A nanobody against a Halorientalis output domain

A phenylalanine on a β-strand, flanked by two arginines, marks the binding site on the halobacterial output domain-containing protein of Halorientalis. All structures and outcomes here are computed, not measured in an assay.

Target: MGSDRNDDGGEEGGRFRATWNPDDPDSLTDTIVNTVAEARGVDGMELSELLNDVLDPDALARVLASGSGTVTVTFTLDGQSVTVDSEGSVIVEPAAE

Starting nanobody: QVQLVESVGGLVQPGDSLRLSCAASGPGFDRYIMAWFRQVPGKEREFVSHISTNGIEFYADSVEGRFTISRDSAKRTVYLQMNTLAPEDTAAYYCAAARPSRNPYNIRGNVVSWGQGTLVTVSS

Co-folded model of the target and the binder:
């Protein structure tokens, strides 16, 4: 047994999830930032990248609103892979590689 | 010290749903990360899900997409909605309260209180 007890805790392969309100597109930015901050274990003010520096949040909101079916967008913020969909889901997990 | 009591579990069939609740009493509910763990006899207690004070949810890969955690501050209660249950979900389920952690992928070391557990059985 080469692992310690924390390796057996079951959290290493998990994902963070939050909900944004598609009827309130302004909630999208806060939800993304807060979820990434939670995954980093820090306050949102402590993130090393601003969302606006990695993509245009207004454009993201327009893309999510544009589809007749579910639209999903994935990008990286502060070392985290962020997946947002038009049904109100935000999923955050460590970026691959 | 916060005290936790889980709802009665149950015996269900594969594909069924079941909702667990966990009532908290004592101080500080709003300051804890609330979590669910489960344990199969002979194995270590396994993480299932937690929900932050801000409502941000975290799920183990084995339950993501099937289970949903939520909390209600007014009722001082945390819930686990379990859908599409399978025999491998059979376990004693434990509610937990944890202090906020700088390592959100492993909150076990920050748990300050455990419920007594409730058995969920999914027939094979």
């Amino acid at each position: 047994m080469g692992s310690d007890r924390n390796d057996d805790g079951g959290e290493e392969g998990g994902r963070f999830r939050a909900t944004w309100n598609p009827d309130d597109p302004d909630s999208l930015t806060d939800t993304i930032v807060n979820t990434v901050a939670e995954a980093r274990g820090v306050d949102g003010m402590e993130l090393s990248e601003l969302l606006n520096d990695v993509l245009d949040p207004d454009a993201l909101a327009r893309v999510l609103a544009s589809g007749s079916g579910t639209v999903t967008v994935t990008f990286t913020l502060d070392g985290q892979s962020v997946t947002v969909d038009s049904e109100g889901s935000v999923i955050v997990e460590p970026a691959a590689e | 010290q916060v005290q936790l009591v889980e709802s009665v579990g149950g015996l269900v069939q594969p594909g069924d749903s079941l909702r667990l609740s966990c009532a908290a009493s004592g101080p500080g509910f709003d300051r804890y990360i609330m979590a669910w763990f489960r344990q199969v006899p002979g194995k270590e207690r396994e993480f299932v899900s937690h929900i932050s004070t801000n409502g941000i949810e975290f799920y183990a890969d084995s339950v993501e997409g099937r289970f949903t955690i939520s909390r209600d501050s007014a009722k001082r209660t945390v819930y686990l909605q379990m859908n599409t249950l399978a025999p491998e979900d059979t376990a004693a389920y434990y509610c937990a309260a944890a202090r906020p952690s700088r390592n959100p992928y492993n909150i076990r070391g920050n748990v300050v209180s455990w419920g007594q557990g409730t058995l969920v059985t999914v027939s094979s």

Numbering is sequential along each chain, not by an antibody scheme. That phenylalanine is the target's F16. The nanobody's CDR2 runs alongside it, making backbone hydrogen bonds to the target's R15 and R17, while CDR3 also rests against it. Each variant is built on the best design so far, and substitutions always refer to the nanobody.

1. The model output for R108Y, in CDR3, is greatly impaired binding. R108 has no stable contact with the target, yet the variant cannot be placed reliably. The contacts do not explain the loss.

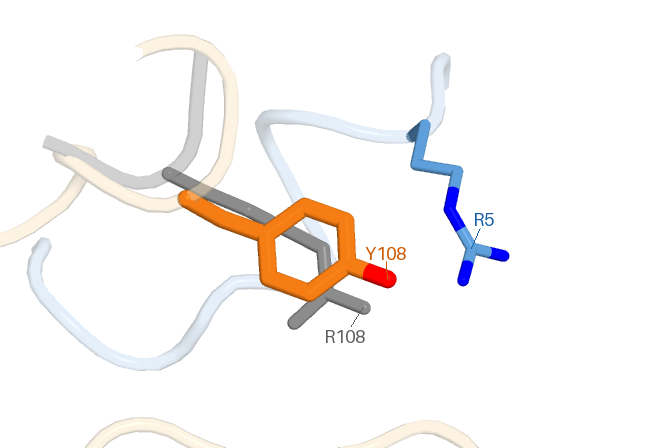
R108Y near target R5, overlaid on the earlier pose, with the old side chain gray, the new one orange and target residues blue. Here and below, any dashes link polar atoms that lie close in one sampled model; a bond that most other predictions lack is treated as absent in the text.

2. Together, Y59L and P104D seem strongly unfavorable to predicted binding. Y59 in CDR2 lies against the target's R17, and P104 in CDR3 against its F16, A39 and G41. No dependable pose remains. Aspartate may be costly to bury in that nonpolar patch, but either substitution could be responsible.

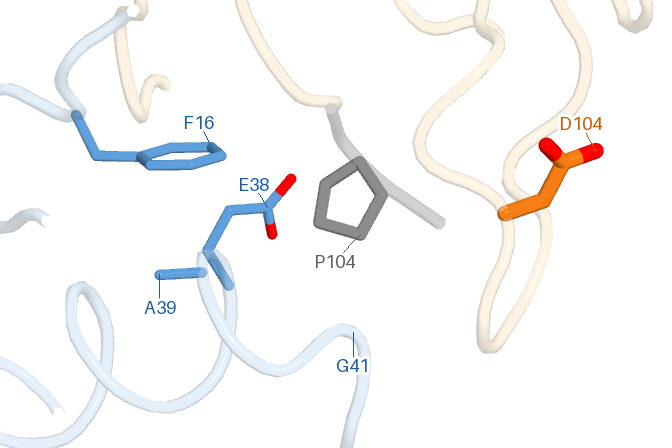
P104D overlaid on the earlier pose, with target F16, E38, A39 and G41.

3. Predicted binding by the I56Q/P104H variant falls far behind that of the starting design. I56 in CDR2 fits between the target's F16 and helix residues N34, T35 and E38. Both substitutions bring polar groups toward F16, which may explain why no clear arrangement emerges.

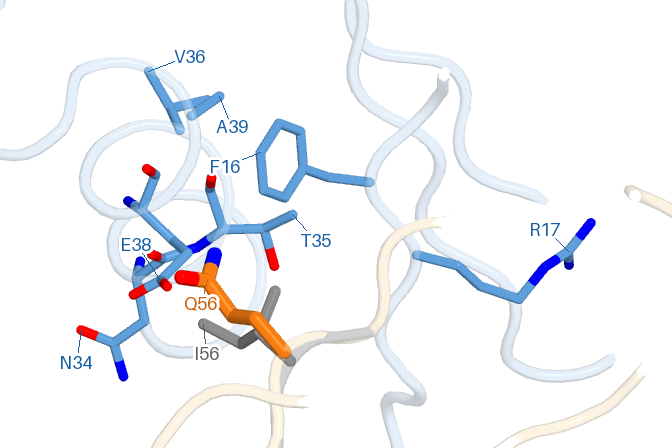
I56Q overlaid on the earlier pose, with target F16, N34, T35 and E38.

4. In the E57L/F58V/R102K/P104L variant, the modelled interaction is severely weakened. E57 bonds to the target's R17 through its backbone, F58 covers target residues G14 to F16, and R102 only grazes R40 and G41. Valine would cover less of the strand, although an uncertain pose and simultaneous changes prevent attribution.

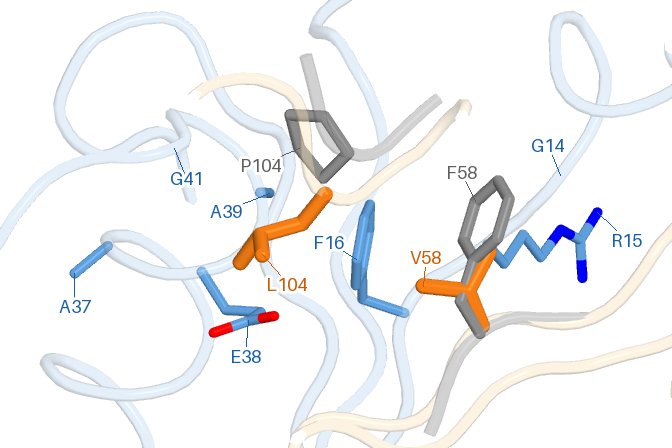
P104L and F58V overlaid on the earlier pose, with target G14, R15, F16, A39 and G41.

5. For F58L with P104Q, the model indicates much poorer binding and no settled pose. Both original residues touch the target's F16. Leucine preserves hydrophobicity but lacks a flat ring, and glutamine is longer and more polar than proline, so either could disturb the fit.

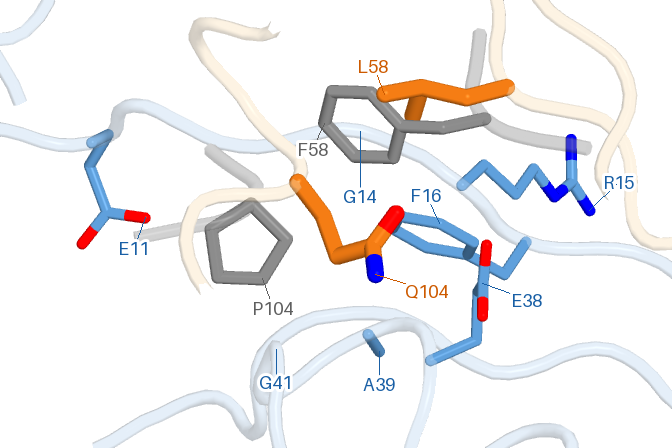
P104Q and F58L, with target G14, R15, F16, A39 and G41.

6. The combination of I56V, N106G, I107L and R108W appears highly unfavorable to predicted binding. Only I56 holds the target steadily, and valine shortens it by a carbon. The CDR3 substitutions might instead reshape their loop, but the pose is too uncertain to tell.

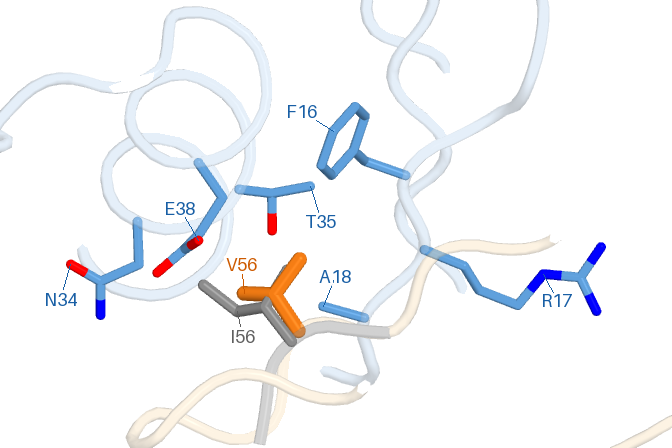
I56V, with target F16, N34, T35 and E38.

7. Computed binding by the F58R/I107V variant trails that of the starting design by a wide margin, with no reliable placement. I107 makes no lasting contact, whereas F58R replaces a packed ring with a positive charge near the target's R15, making it the likelier cause.

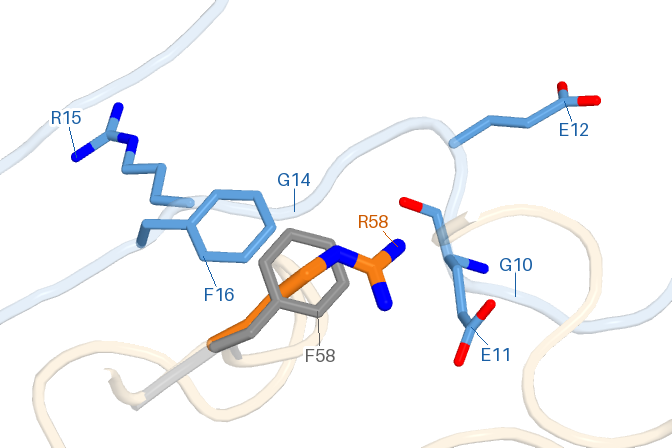
F58R overlaid on the earlier pose, with target G14, R15 and F16.

8. With F58D and Y105S, the predicted interaction is greatly weakened. Y105 in CDR3 rests on the target's F16 and P94. Two aromatic neighbors of F16 thus give way to small polar residues, plausibly leaving too little packing to define a pose.

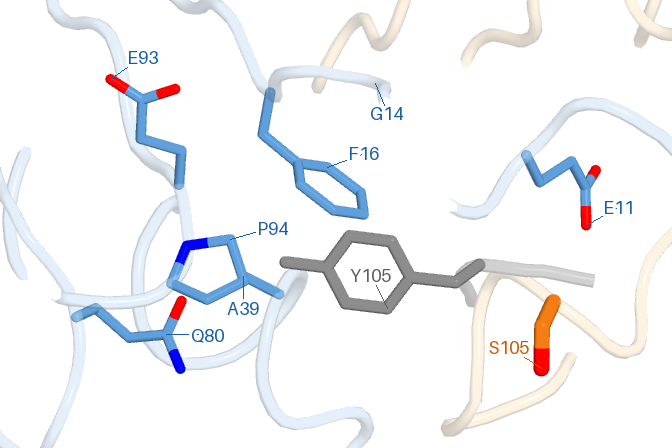
Y105S overlaid on the earlier pose, with target F16, Q80 and P94.

9. The model output for F58Y, N106D, I107V and N110G together is sharply impaired binding, with the arrangement unresolved. Of the original residues, only F58 contacts the target consistently. Its replacement adds just a hydroxyl, whose effect cannot be separated here from the CDR3 changes.

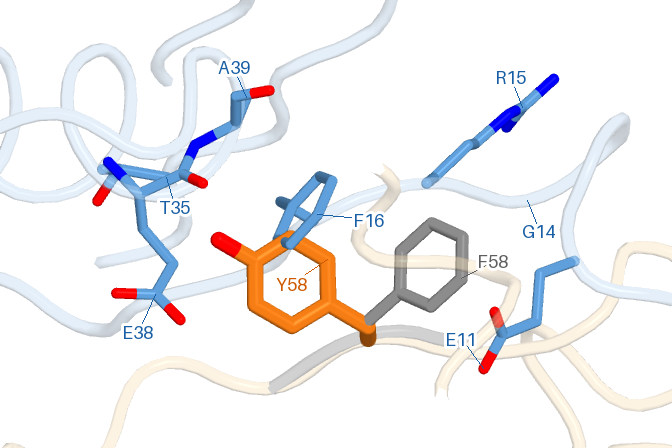
F58Y overlaid on the earlier pose, with target G14, R15 and F16.

10. R102K and Y105R jointly seem favorable to predicted binding, and both are carried forward. K102, like the arginine before it, only brushes the target. R105 keeps the packing on F16 and P94 and adds hydrogen bonds to the backbones of the target's E11 and G14. Elsewhere, the nanobody's Y59 and D61 lose their backbone bonds to R15 and G13. The new contacts suggest a role for R105, but neither substitution is tested alone.

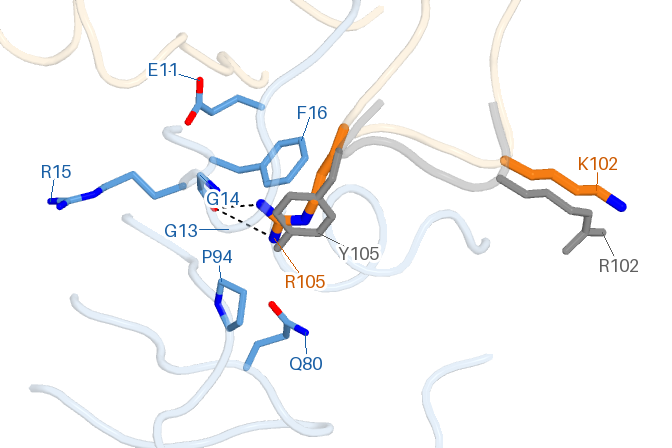
Y105R and R102K, with target E11, G14, F16 and P94.

11. Predicted binding by the S52T/E57R/F58N/N106F variant is far below that of the best design so far, and its pose is undetermined. S52 skims the target's E38, while N106 now lies on G9 and G10. Placing arginine beside the target's R17 could cause repulsion, and losing the F58 ring could loosen the packing.

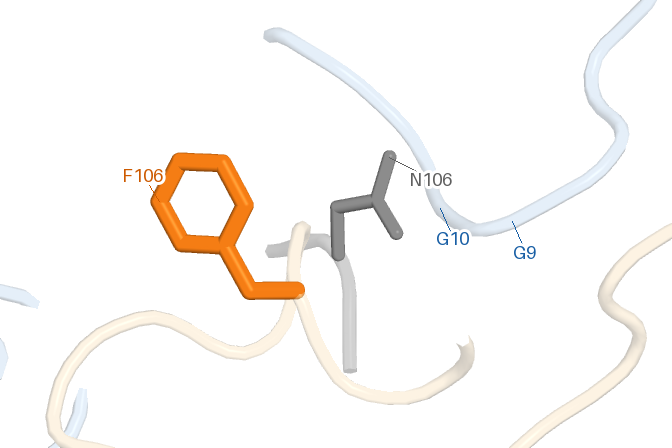
N106F overlaid on the earlier pose, with target G9 and G10.

12. In the Y59E variant, the modelled interaction is strengthened, and the substitution is kept. Where tyrosine leaned on the target's R17, glutamate packs against R15, forms a salt bridge with it and restores the backbone hydrogen bond. The nanobody's E57 also gains a salt bridge to R17, as E64 loses one. Negative charge appears to suit this arginine-bearing strand.

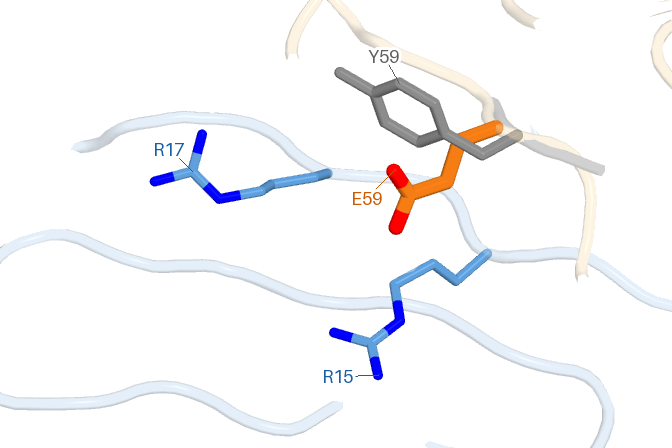
Y59E, with target R15 and R17.

13. The model returns greatly impaired binding for F58R with E59Y. The variant gives up both the ring on the target's strand and the new salt bridge to R15, and finds no trustworthy pose. Since earlier designs accommodate Y59, F58R is the stronger suspect.

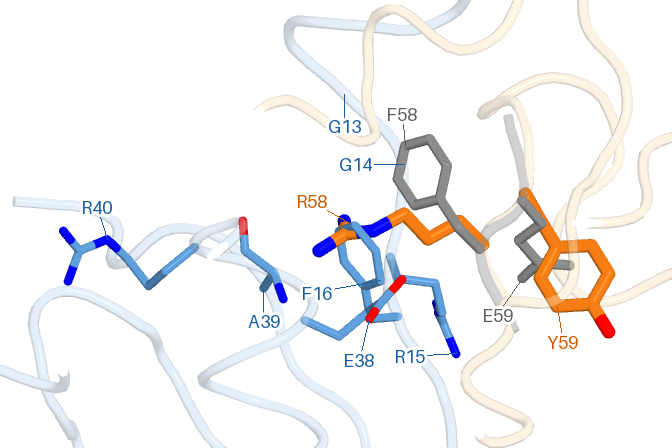
F58R and E59Y overlaid on the earlier pose, with target G14, R15 and F16.

14. It seems that P104G, R105Y, R108Y and N110T together favor predicted binding, and all are retained. G104 trades proline's packing for a backbone hydrogen bond to the target's A39, perhaps helped by glycine's flexibility and free amide. The restored Y105 gives up arginine's bonds to E11 and G13, but packs on F16, A39, Q80, E93 and P94 and hydrogen-bonds to Q80. Y108 and T110 make no persistent contact. No substitution can take sole credit, and R108Y, damaging alone in variant 1, is tolerated in this setting.

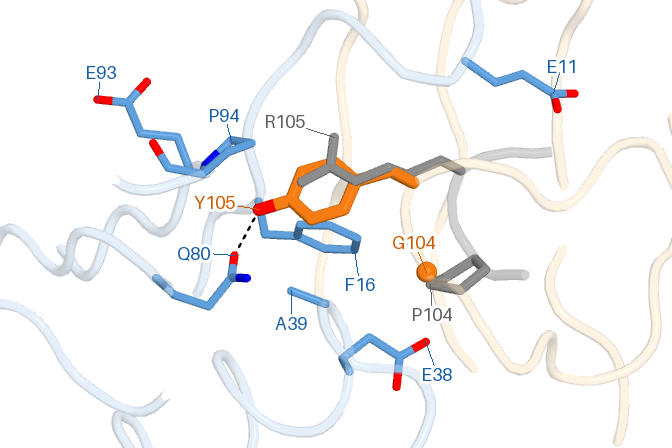
R105Y and P104G, with target F16, A39, Q80, E93 and P94.

15. Computed binding by the G55Q/F58Y/G104V/I107K variant lags far behind that of the best design so far, without a credible pose. G55 only grazes the target's R17, and I107 has no regular partner. Valine might obstruct the approach of position 104 to A39, but the tyrosine at 58 could equally be responsible.

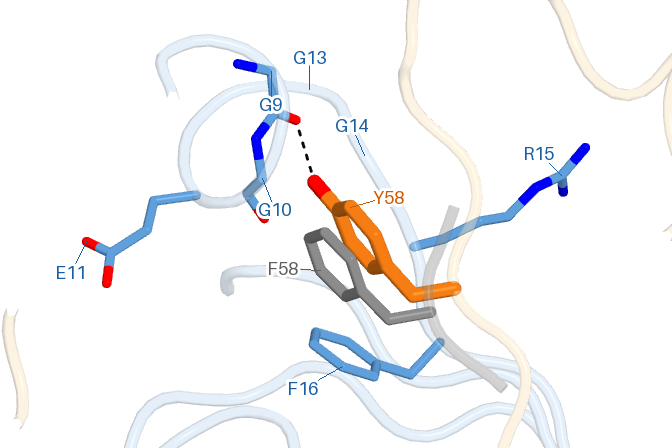
F58Y, with target G14, R15 and F16.

16. With F58Y alone, the predicted interaction is severely weakened and the pose becomes unreliable. The added hydroxyl is therefore enough to disrupt the modelled complex. Presumably the ring's seat against the target's G14, R15 and F16 offers neither room nor a partner for it.

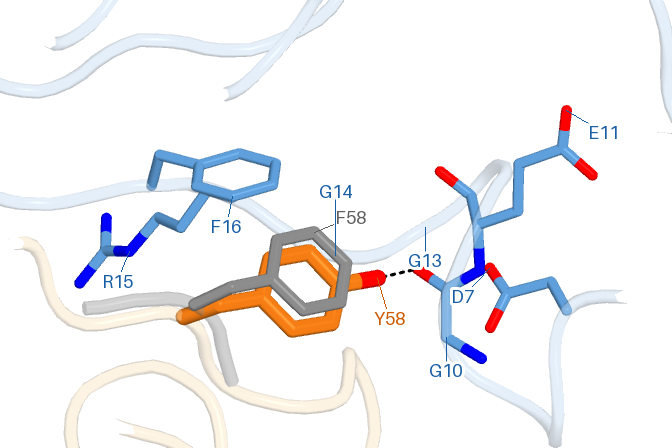
F58Y, with target G13, G14, R15 and F16.

The best design overall is variant 14, which differs from the start by Y59E, R102K, P104G, R108Y and N110T. Its predicted binding is much better than the starting design's, although confidence in its interface is only moderate.

Final nanobody: QVQLVESVGGLVQPGDSLRLSCAASGPGFDRYIMAWFRQVPGKEREFVSHISTNGIEFEADSVEGRFTISRDSAKRTVYLQMNTLAPEDTAAYYCAAARPSKNGYNIYGTVVSWGQGTLVTVSS

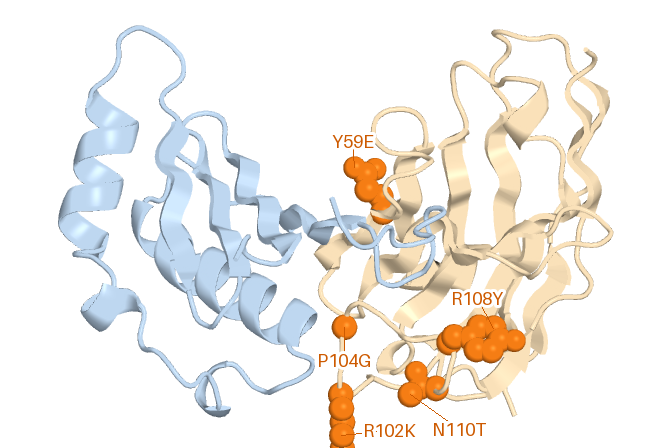
The final complex, with the target pale blue, the nanobody pale orange and side chains that differ from the start as orange spheres.

For this target, the predictions favor surrounding F16 with well-fitted packing, supplied by the nanobody's H50, I56, F58 and Y105, while pairing backbones with the strand through positions 57 and 59. Position 58 calls for phenylalanine: every variant replacing it fares far worse, although only tyrosine is tested alone. Acidic residues suit the target's R15, with glutamate preferred to tyrosine at 59 and E64 supplying the salt bridge in the final model. Position 105 accepts a large side chain that reaches F16, whether tyrosine or arginine, and position 104 accommodates glycine or proline. The predictions discourage other residues at 104 and departures from isoleucine at 56, though that evidence comes only from combined substitutions. They also warn against assuming that CDR3 positions without direct contacts are free to vary.